User: The target is SdhE, an FAD assembly factor from Gammaproteobacteria: MDKNQLRWRCRRGMRELDEAMLAYIDHHFDSATKPERELFVELLSLQDPTLFRLITGKDTDEHFQPLVDKITQTLQQKAAL

The starting binder is a nanobody, numbered sequentially rather than by an antibody scheme: QVQLVESGGGLVQAGGSLRLSCAASGSISSKYDMGWYRQAPGKQRDFLAVIFTSGSLDYADSVKGRFTISRDNAKNTAYLQMNSLKVEDTAVYYCAADDPSSGEDFYWGQGTQVTVSS

Predicted structure:
Amino acid sequence: MDKNQLRWRCRRGMRELDEAMLAYIDHHFDSATKPERELFVELLSLQDPTLFRLITGKDTDEHFQPLVDKITQTLQQKAAL
Amino acid sequence: QVQLVESGGGLVQAGGSLRLSCAASGSISSKYDMGWYRQAPGKQRDFLAVIFTSGSLDYADSVKGRFTISRDNAKNTAYLQMNSLKVEDTAVYYCAADDPSSGEDFYWGQGTQVTVSS
């Protein structure tokens, strides 16, 4: 799956989540390992409330947490600029 | 500023067909990638199909072979032909458009209801 296809496939109509997923794709996807890319696709399968709690730090999930940390770090760096 | 207006939704029997249209304001259809999503009650919005400015296409696995996206640049219009409709296809269908050079020019339509009855 190429990056442009993934950008379309990751959008779910909730601005905060769309921004978070796009931030990962734009900053990390090209350098990510195959297992990490597959984990990202798996992360996209979560329902909006579940994903939102992870991205905003209101919940944790051991399976996804290394990926979530990359996403939140990227968002913090973009906000500081 | 881009506005997208979907039409062609309605009630249809399972196994039937509908064609959705998405009219875009201005001369954007040759500049932007255009696509379709849908959202069933209580669920997240799901990607269905996209037609890129290059002419390349992508489809979600759930609709591949049943749905066809196309565009008419002269009318600034994208289409979604939906065949072999199933009850689980019931949703609000949204058109979307994106400038391929930036994600900040992404636009959503207002949505059109499609209801598939058994």

Where do they meet?

Expert: At a mostly helical site around target Trp8, which touches binder framework residues Tyr37 and Phe47, Asp33 in CDR1, Val50 and Phe52 in CDR2, and Ala96, Asp98 and Phe106 in CDR3. Target Arg9, Arg11 and Arg12 also take part. All structures and effects on binding here are predictions, with nothing measured.

User: Does D58I with S102I strengthen or weaken the complex?

Expert: It is predicted to weaken it greatly, leaving no reliable pose. Binder Asp58 in CDR2 touches target Gln5 and forms a salt bridge with target Arg9, which isoleucine cannot do. Binder Ser102 in CDR3 has no lasting contact, so the lost charge is the likelier cause. The start remains the reference, the best design so far.

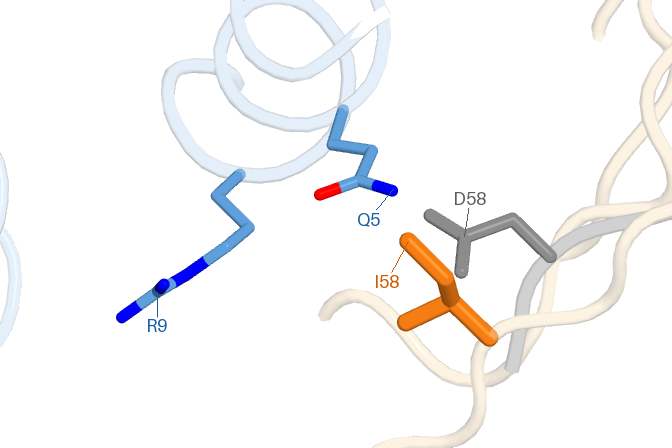
D58I beside target Gln5 and Arg9, with the old side chain gray, the new one orange and target residues blue. These views use one predicted model apiece and draw its polar contacts as dashes; only those that persist from model to model count as bonds in the text.

User: Sort S101E with G103F: stronger binder, weaker binder or no change?

Expert: No real change is predicted, so the reference stays. CDR3 position 101 holds no contact as serine or glutamate. Binder Gly103 only grazes target Arg7, and the phenylalanine ring replacing it finds no steady partner.

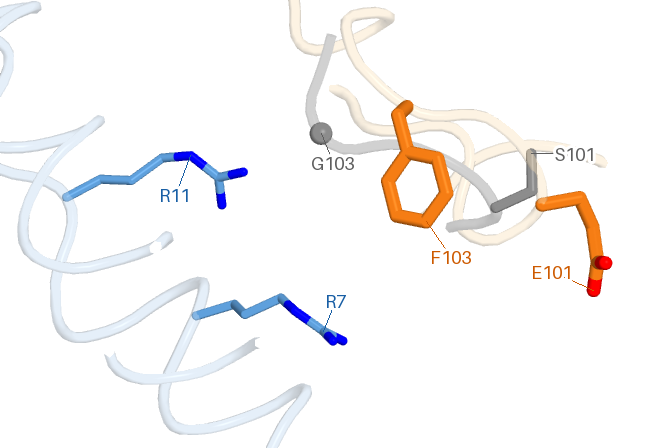
G103F and S101E with target Arg7 and Arg11.

User: How should the D98W, F106W mutant rank against the reference?

Expert: Far below it in predicted binding. Binder position 98 trades target Trp8 for Arg7, while binder Trp106 keeps the contacts with target Trp8 and Arg11 and adds Arg7. Two bulky rings may fit poorly here, or losing an acid near arginines may be costly.

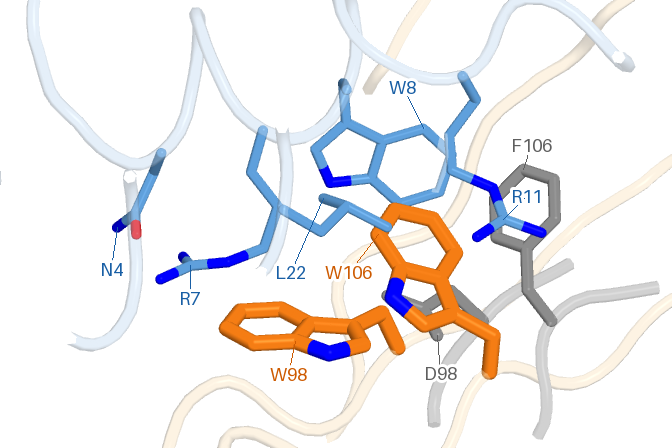
F106W and D98W among target Asn4, Arg7, Trp8, Arg11 and Leu22.

User: Do V50Y, F52V, Y59G and A97G strengthen or weaken the complex?

Expert: Neither, as modelled, and they are not kept. Binder Phe52 lies against target Asn4, Gln5 and Trp8, whereas valine only brushes Asn4. However, binder Tyr50 covers target Gln5 as well as Trp8, so one ring may stand in for the other. Binder position 59 hydrogen-bonds to target Arg9 through its backbone, which glycine preserves. Target Trp8 loses binder Asp33 and a faint touch from position 97.

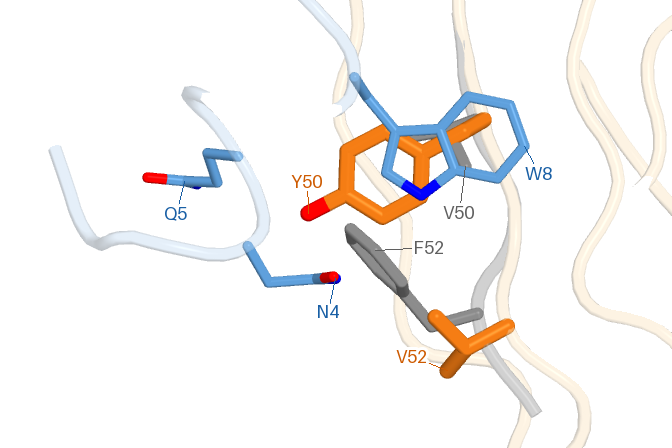
V50Y and F52V with target Asn4, Gln5 and Trp8.

User: Which bin takes V50I with F52L: stronger, weaker or unchanged?

Expert: Much weaker, by prediction. Binder Ile50 stays on target Trp8, but binder Leu52 leaves target Gln5 and Trp8, merely skimming Asp2 and Asn4. A new hydrogen bond from binder Asp33 to target Asn4 does not compensate. This time no ring replaces the lost one, suggesting that this patch needs an aromatic partner.

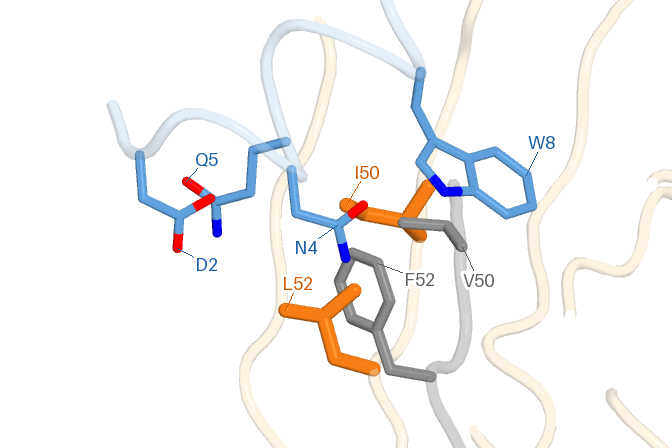
F52L and V50I with target Asp2, Asn4, Gln5 and Trp8.

User: Where does F52W with E104D rank?

Expert: Above the reference in predicted binding, so both edits carry forward. Binder Trp52 meets target Asn4, Gln5 and Trp8 just as phenylalanine does, while CDR3 position 104 has no stable contact with either acid. The broader ring plausibly covers the patch better, though the edits are not separated.

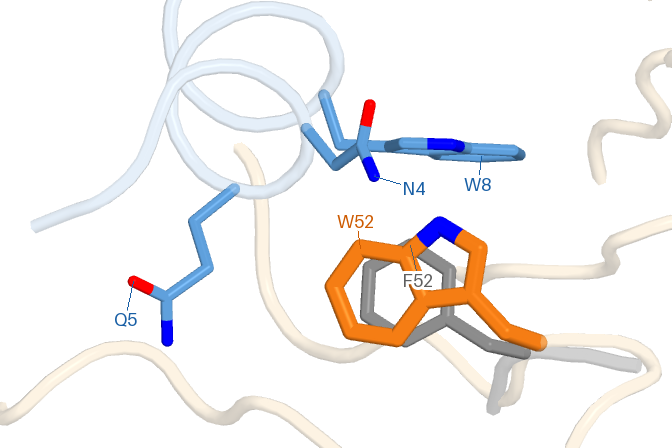
F52W beside target Asn4, Gln5 and Trp8.

User: Do G35Y, V50I, W52T and A96V tighten or loosen the complex?

Expert: They are predicted to loosen it severely, and no dependable pose emerges. All four binder positions border target Trp8, with CDR1's Gly35 only just in reach. Threonine removes the ring at 52, and the larger side chains elsewhere may crowd the target's tryptophan.

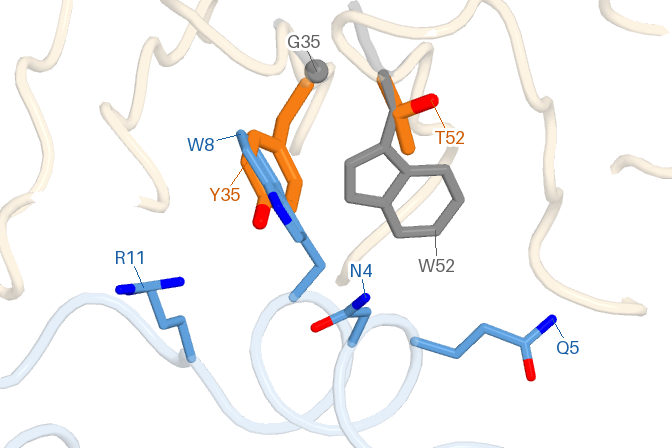
W52T and G35Y laid onto the earlier design's pose, with target Asn4, Gln5, Trp8 and Arg11.

User: Is the L57I, A96L, G103E mutant stronger, weaker or unchanged?

Expert: About unchanged in the prediction, so it is set aside. Binder Leu96 reaches target Arg11 as well as Trp8. Binder Glu103, unlike glycine, hydrogen-bonds to target His27 and, by its backbone, Arg7, but sits against the like-charged Asp26. Binder Asp98 gains salt bridges to target Arg7 and Arg11, and binder Tyr37 hydrogen-bonds to the latter. Meanwhile, binder Phe106 leaves target Trp8 and Arg11, so gains and losses may cancel. CDR2 position 57 stays out of contact.

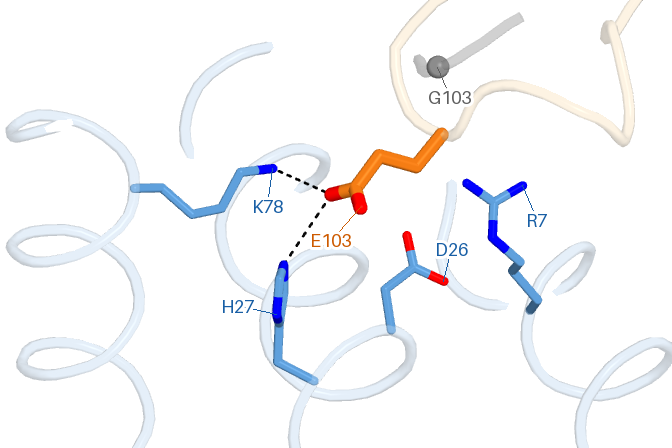
G103E with target Arg7, Asp26, His27 and Lys78, the old binder laid onto the new pose.

User: How do S102K, G103Y and D104E together compare with the reference?

Expert: Their computed binding falls far below it. These CDR3 positions have no steady contacts in the reference. Now binder Tyr103 rests on target Asp26, and binder Lys102 and Glu104 graze target Arg7. Binder Asp98 pairs with that arginine, while binder Asp58 loses target Gln5. These shifts do not explain so large a drop.

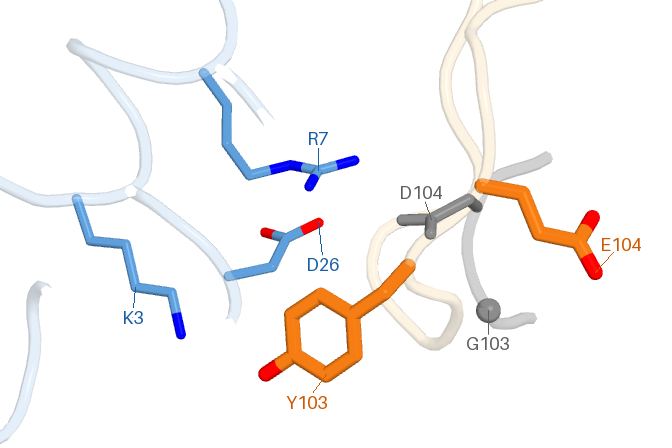
G103Y and D104E with target Lys3, Arg7 and Asp26, the old binder laid onto the new pose.

User: Do D33K, M34F, D98M and D104W strengthen or weaken the complex?

Expert: They weaken it sharply in the prediction, with no trustworthy pose. In the reference, binder Asp33 and Asp98 flank target Trp8, binder Met34 scarcely reaches it, and binder Asp104 is free. Removing three acids and adding a lysine probably suits this arginine-rich site poorly, and the added bulk may matter too.

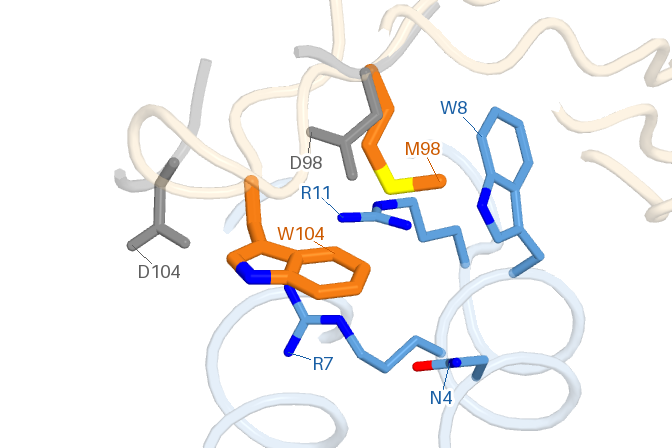
D104W and D98M laid onto the earlier design's pose, with target Asn4, Arg7, Trp8 and Arg11.

User: Sort V50I, Y59I and F106S: stronger, weaker or no change?

Expert: A far weaker binder is expected, and its placement is uncertain. Serine cannot supply the surface that binder Phe106 lays against target Trp8 and Arg11. That may contribute, but so may altering binder Val50 beside target Trp8, or binder Tyr59, whose backbone holds target Arg9.

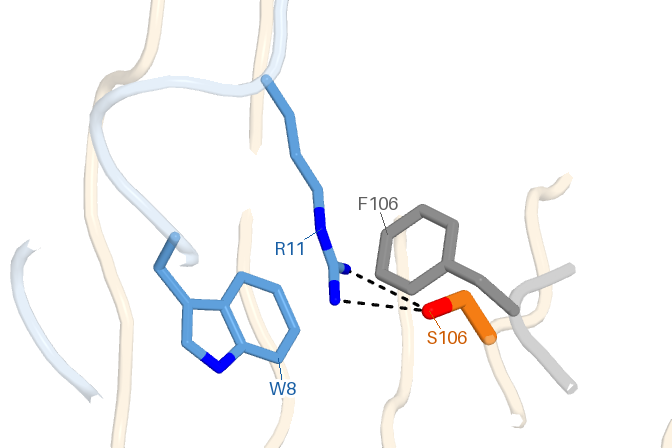
F106S beside target Trp8 and Arg11.

User: How should the S56R, A96L, G103E mutant rank?

Expert: Above the reference in modelled binding, and it becomes the new reference. Where CDR2's Ser56 has no steady partner, arginine forms a salt bridge with target Asp2 and touches Gln5. Binder Leu96 again spans target Trp8 and Arg11. Binder Glu103 bonds to target Arg7 and His27 and pairs with Lys78, though still near Asp26. Binder Tyr37, Asp58 and Asp98 gain polar contacts, while binder Asp33 and Phe106 leave target Trp8. Since A96L and G103E come out level alongside L57I, S56R is the likeliest source of the gain.

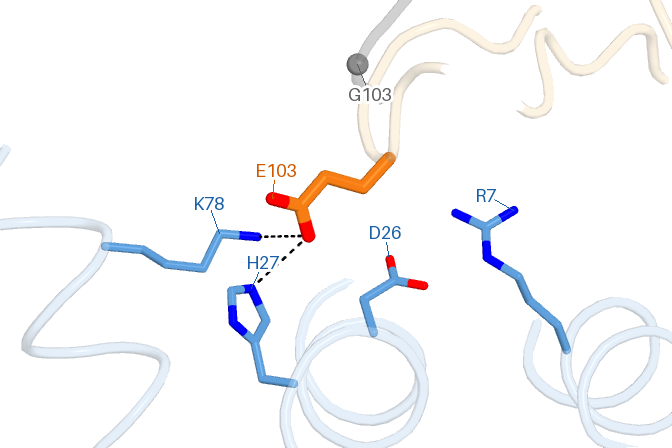
G103E with target Arg7, Asp26, His27 and Lys78, the old binder overlaid on the new pose.

User: Do V50L, Y59L and L96Y strengthen or weaken the complex?

Expert: They are predicted to weaken it greatly, and the binder cannot be placed reliably. In the reference, binder Val50 and Leu96 both touch target Trp8, with Leu96 also reaching target Arg11, so a longer side chain at 50 and a ring at 96 may overfill that space. Binder Tyr59 holds target Arg9 through its backbone, which leucine could in principle also do.

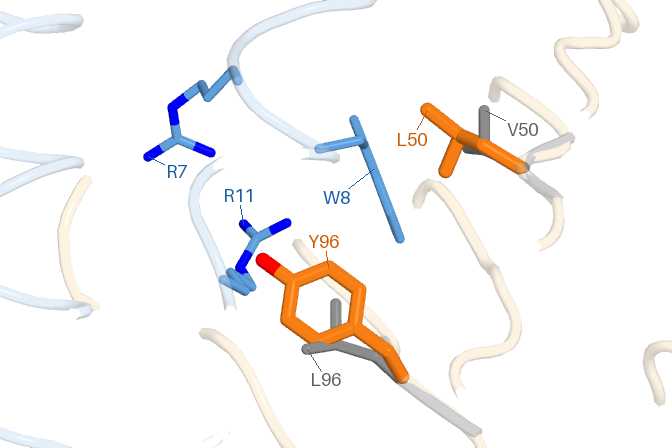
L96Y and V50L laid onto the earlier design's pose, with target Arg7, Trp8 and Arg11.

User: Which bin takes L57I with D99Y: stronger, weaker or no change?

Expert: No real change, by prediction, so the reference stands. Neither binder position 57 nor CDR3's 99 engages the target before or after. Binder Tyr37 loses its hydrogen bond to target Arg11, and binder Phe106 its contact with target Leu22, at no evident cost.

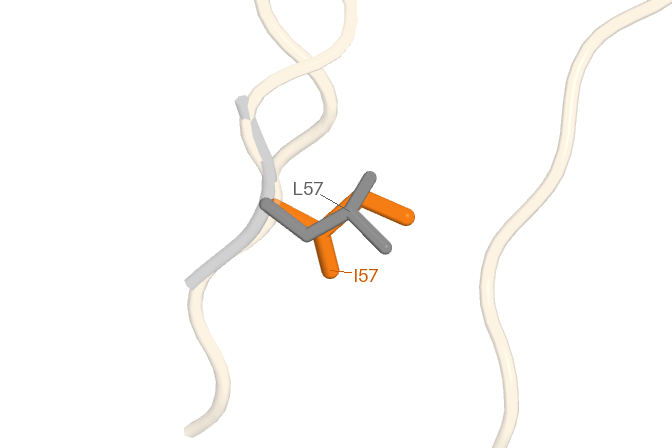
L57I, with no target residue close enough to draw.

User: Where does the S54D, L57I, S101E, S102K mutant rank?

Expert: Above the reference in computed binding, and all four edits carry forward. None of these CDR2 and CDR3 positions steadily touches the target, before or after. Elsewhere, binder Asp33 regains target Trp8, binder Gln44 and Arg45 give up hydrogen bonds to target Arg12, and binder Gln44 picks up target Gln47 and the Asp48 backbone. The effect may be indirect, as the contacts give no clear explanation.

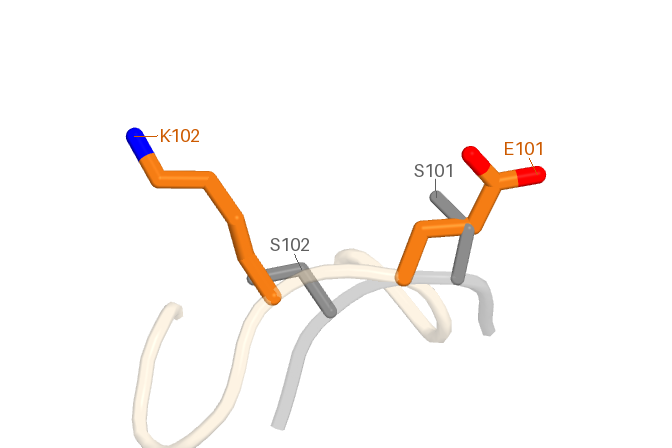
S102K and S101E, with no target residue near enough to show.

User: Do D33Y, W52D, L96W and D98Y strengthen or weaken the complex?

Expert: They weaken it severely in the prediction, and no credible pose remains. All four original binder residues touch target Trp8. The edits remove the ring at 52, abolish binder Asp98's salt bridges to target Arg7 and Arg11, and put large rings where smaller residues fit. Any of these could be responsible.

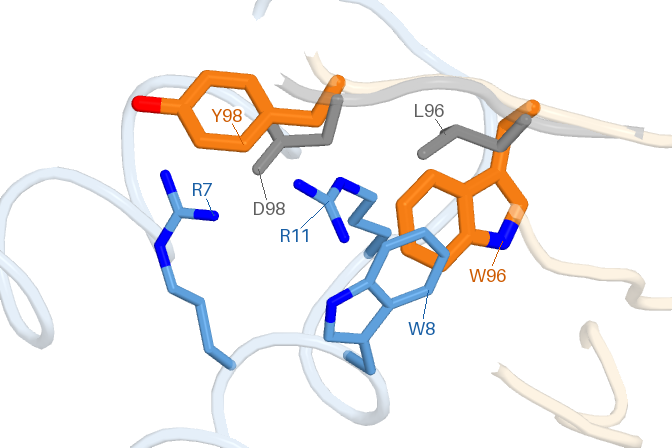
D98Y and L96W laid onto the earlier design's pose, with target Arg7, Trp8 and Arg11.

User: Sort R56G, D58K, L96Q and D104N: stronger, weaker or no change?

Expert: A much weaker binder is expected, with the pose unresolved. In the reference, binder Arg56, Asp58 and Asp104 pair with target Asp2, Arg9 and Lys78, respectively. The edits erase or reverse those binder charges and make position 96 polar beside target Trp8. Poorer charge matching is a plausible cause, though no edit is isolated.

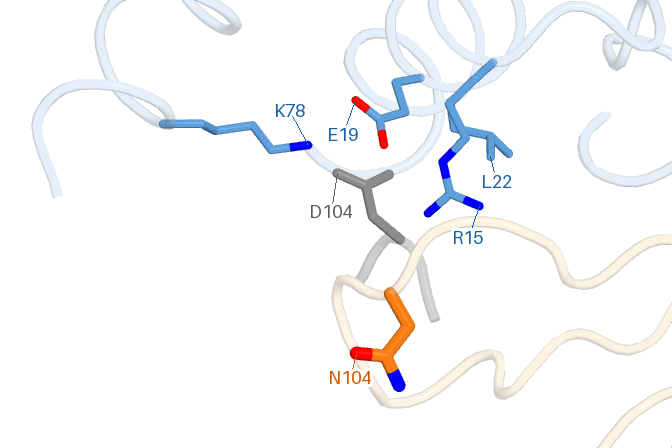
D104N laid onto the earlier design's pose, with target Arg15, Glu19, Leu22 and Lys78.

User: How should the G35L, V50F, E103N, F106I mutant rank?

Expert: Far below the reference, as modelled, with no settled pose. Enlarging binder Gly35 and Val50 may crowd target Trp8. Asparagine lacks the charge that pairs binder Glu103 with target Lys78, and isoleucine may not replace binder Phe106, which by now lies along target Arg15, Asp18, Glu19 and Leu22.

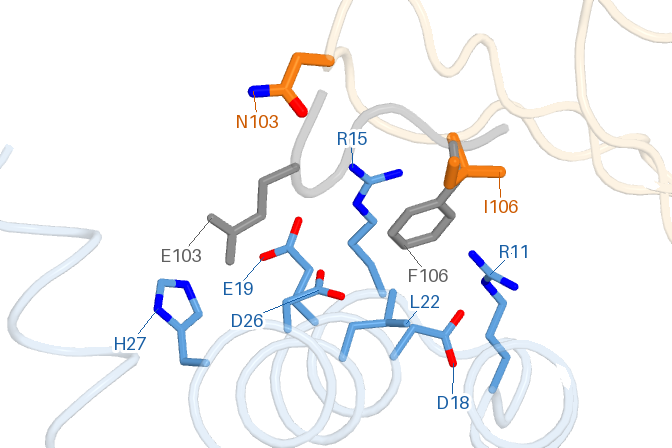
F106I and E103N laid onto the earlier design's pose, with target Arg11, Arg15, Asp18, Glu19, Leu22, Asp26 and His27.

User: Which design is best overall?

Expert: The one carrying F52W, S54D, S56R, L57I, A96L, S101E, S102K, G103E and E104D: QVQLVESGGGLVQAGGSLRLSCAASGSISSKYDMGWYRQAPGKQRDFLAVIWTDGRIDYADSVKGRFTISRDNAKNTAYLQMNSLKVEDTAVYYCLADDPEKEDDFYWGQGTQVTVSS

Its predicted binding is far better than the start's, and its interface is modelled with confidence.

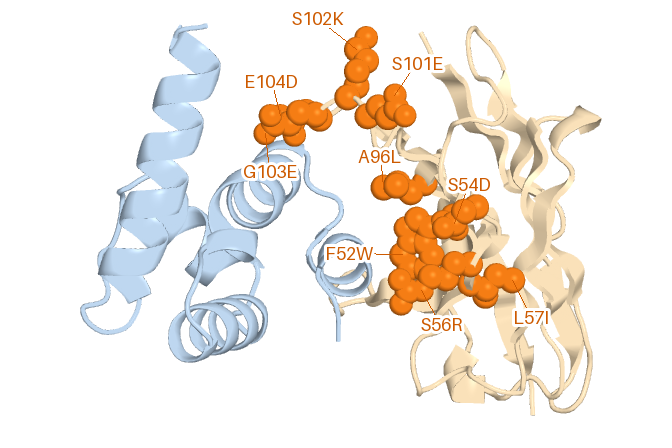
The whole final complex, with the target pale blue, the binder pale orange and side chains that differ from the start as orange spheres.

User: What does this target want from a binder?

Expert: The predictions favor enclosing target Trp8 with binder Tyr37, Phe47, Val50, Leu96 and an aromatic at 52, preferably tryptophan. Alanine also serves at 96, and tyrosine at 50 may cover for a missing ring at 52.

Around that core, they favor matched charges: binder Arg56 for target Asp2, binder Asp58 for target Arg9, binder Asp98 for target Arg7 and Arg11, and binder acids at 103 and 104 for target Lys78. Binder Phe106 and Trp108 add aromatic packing against target Leu22 and Arg11, respectively.

They disfavor mutants that strip those acids, leave neither 50 nor 52 aromatic, replace binder Phe106, enlarge binder Gly35 or put large rings at 96 or 98. Because the edits come in groups, each of these preferences is an inference.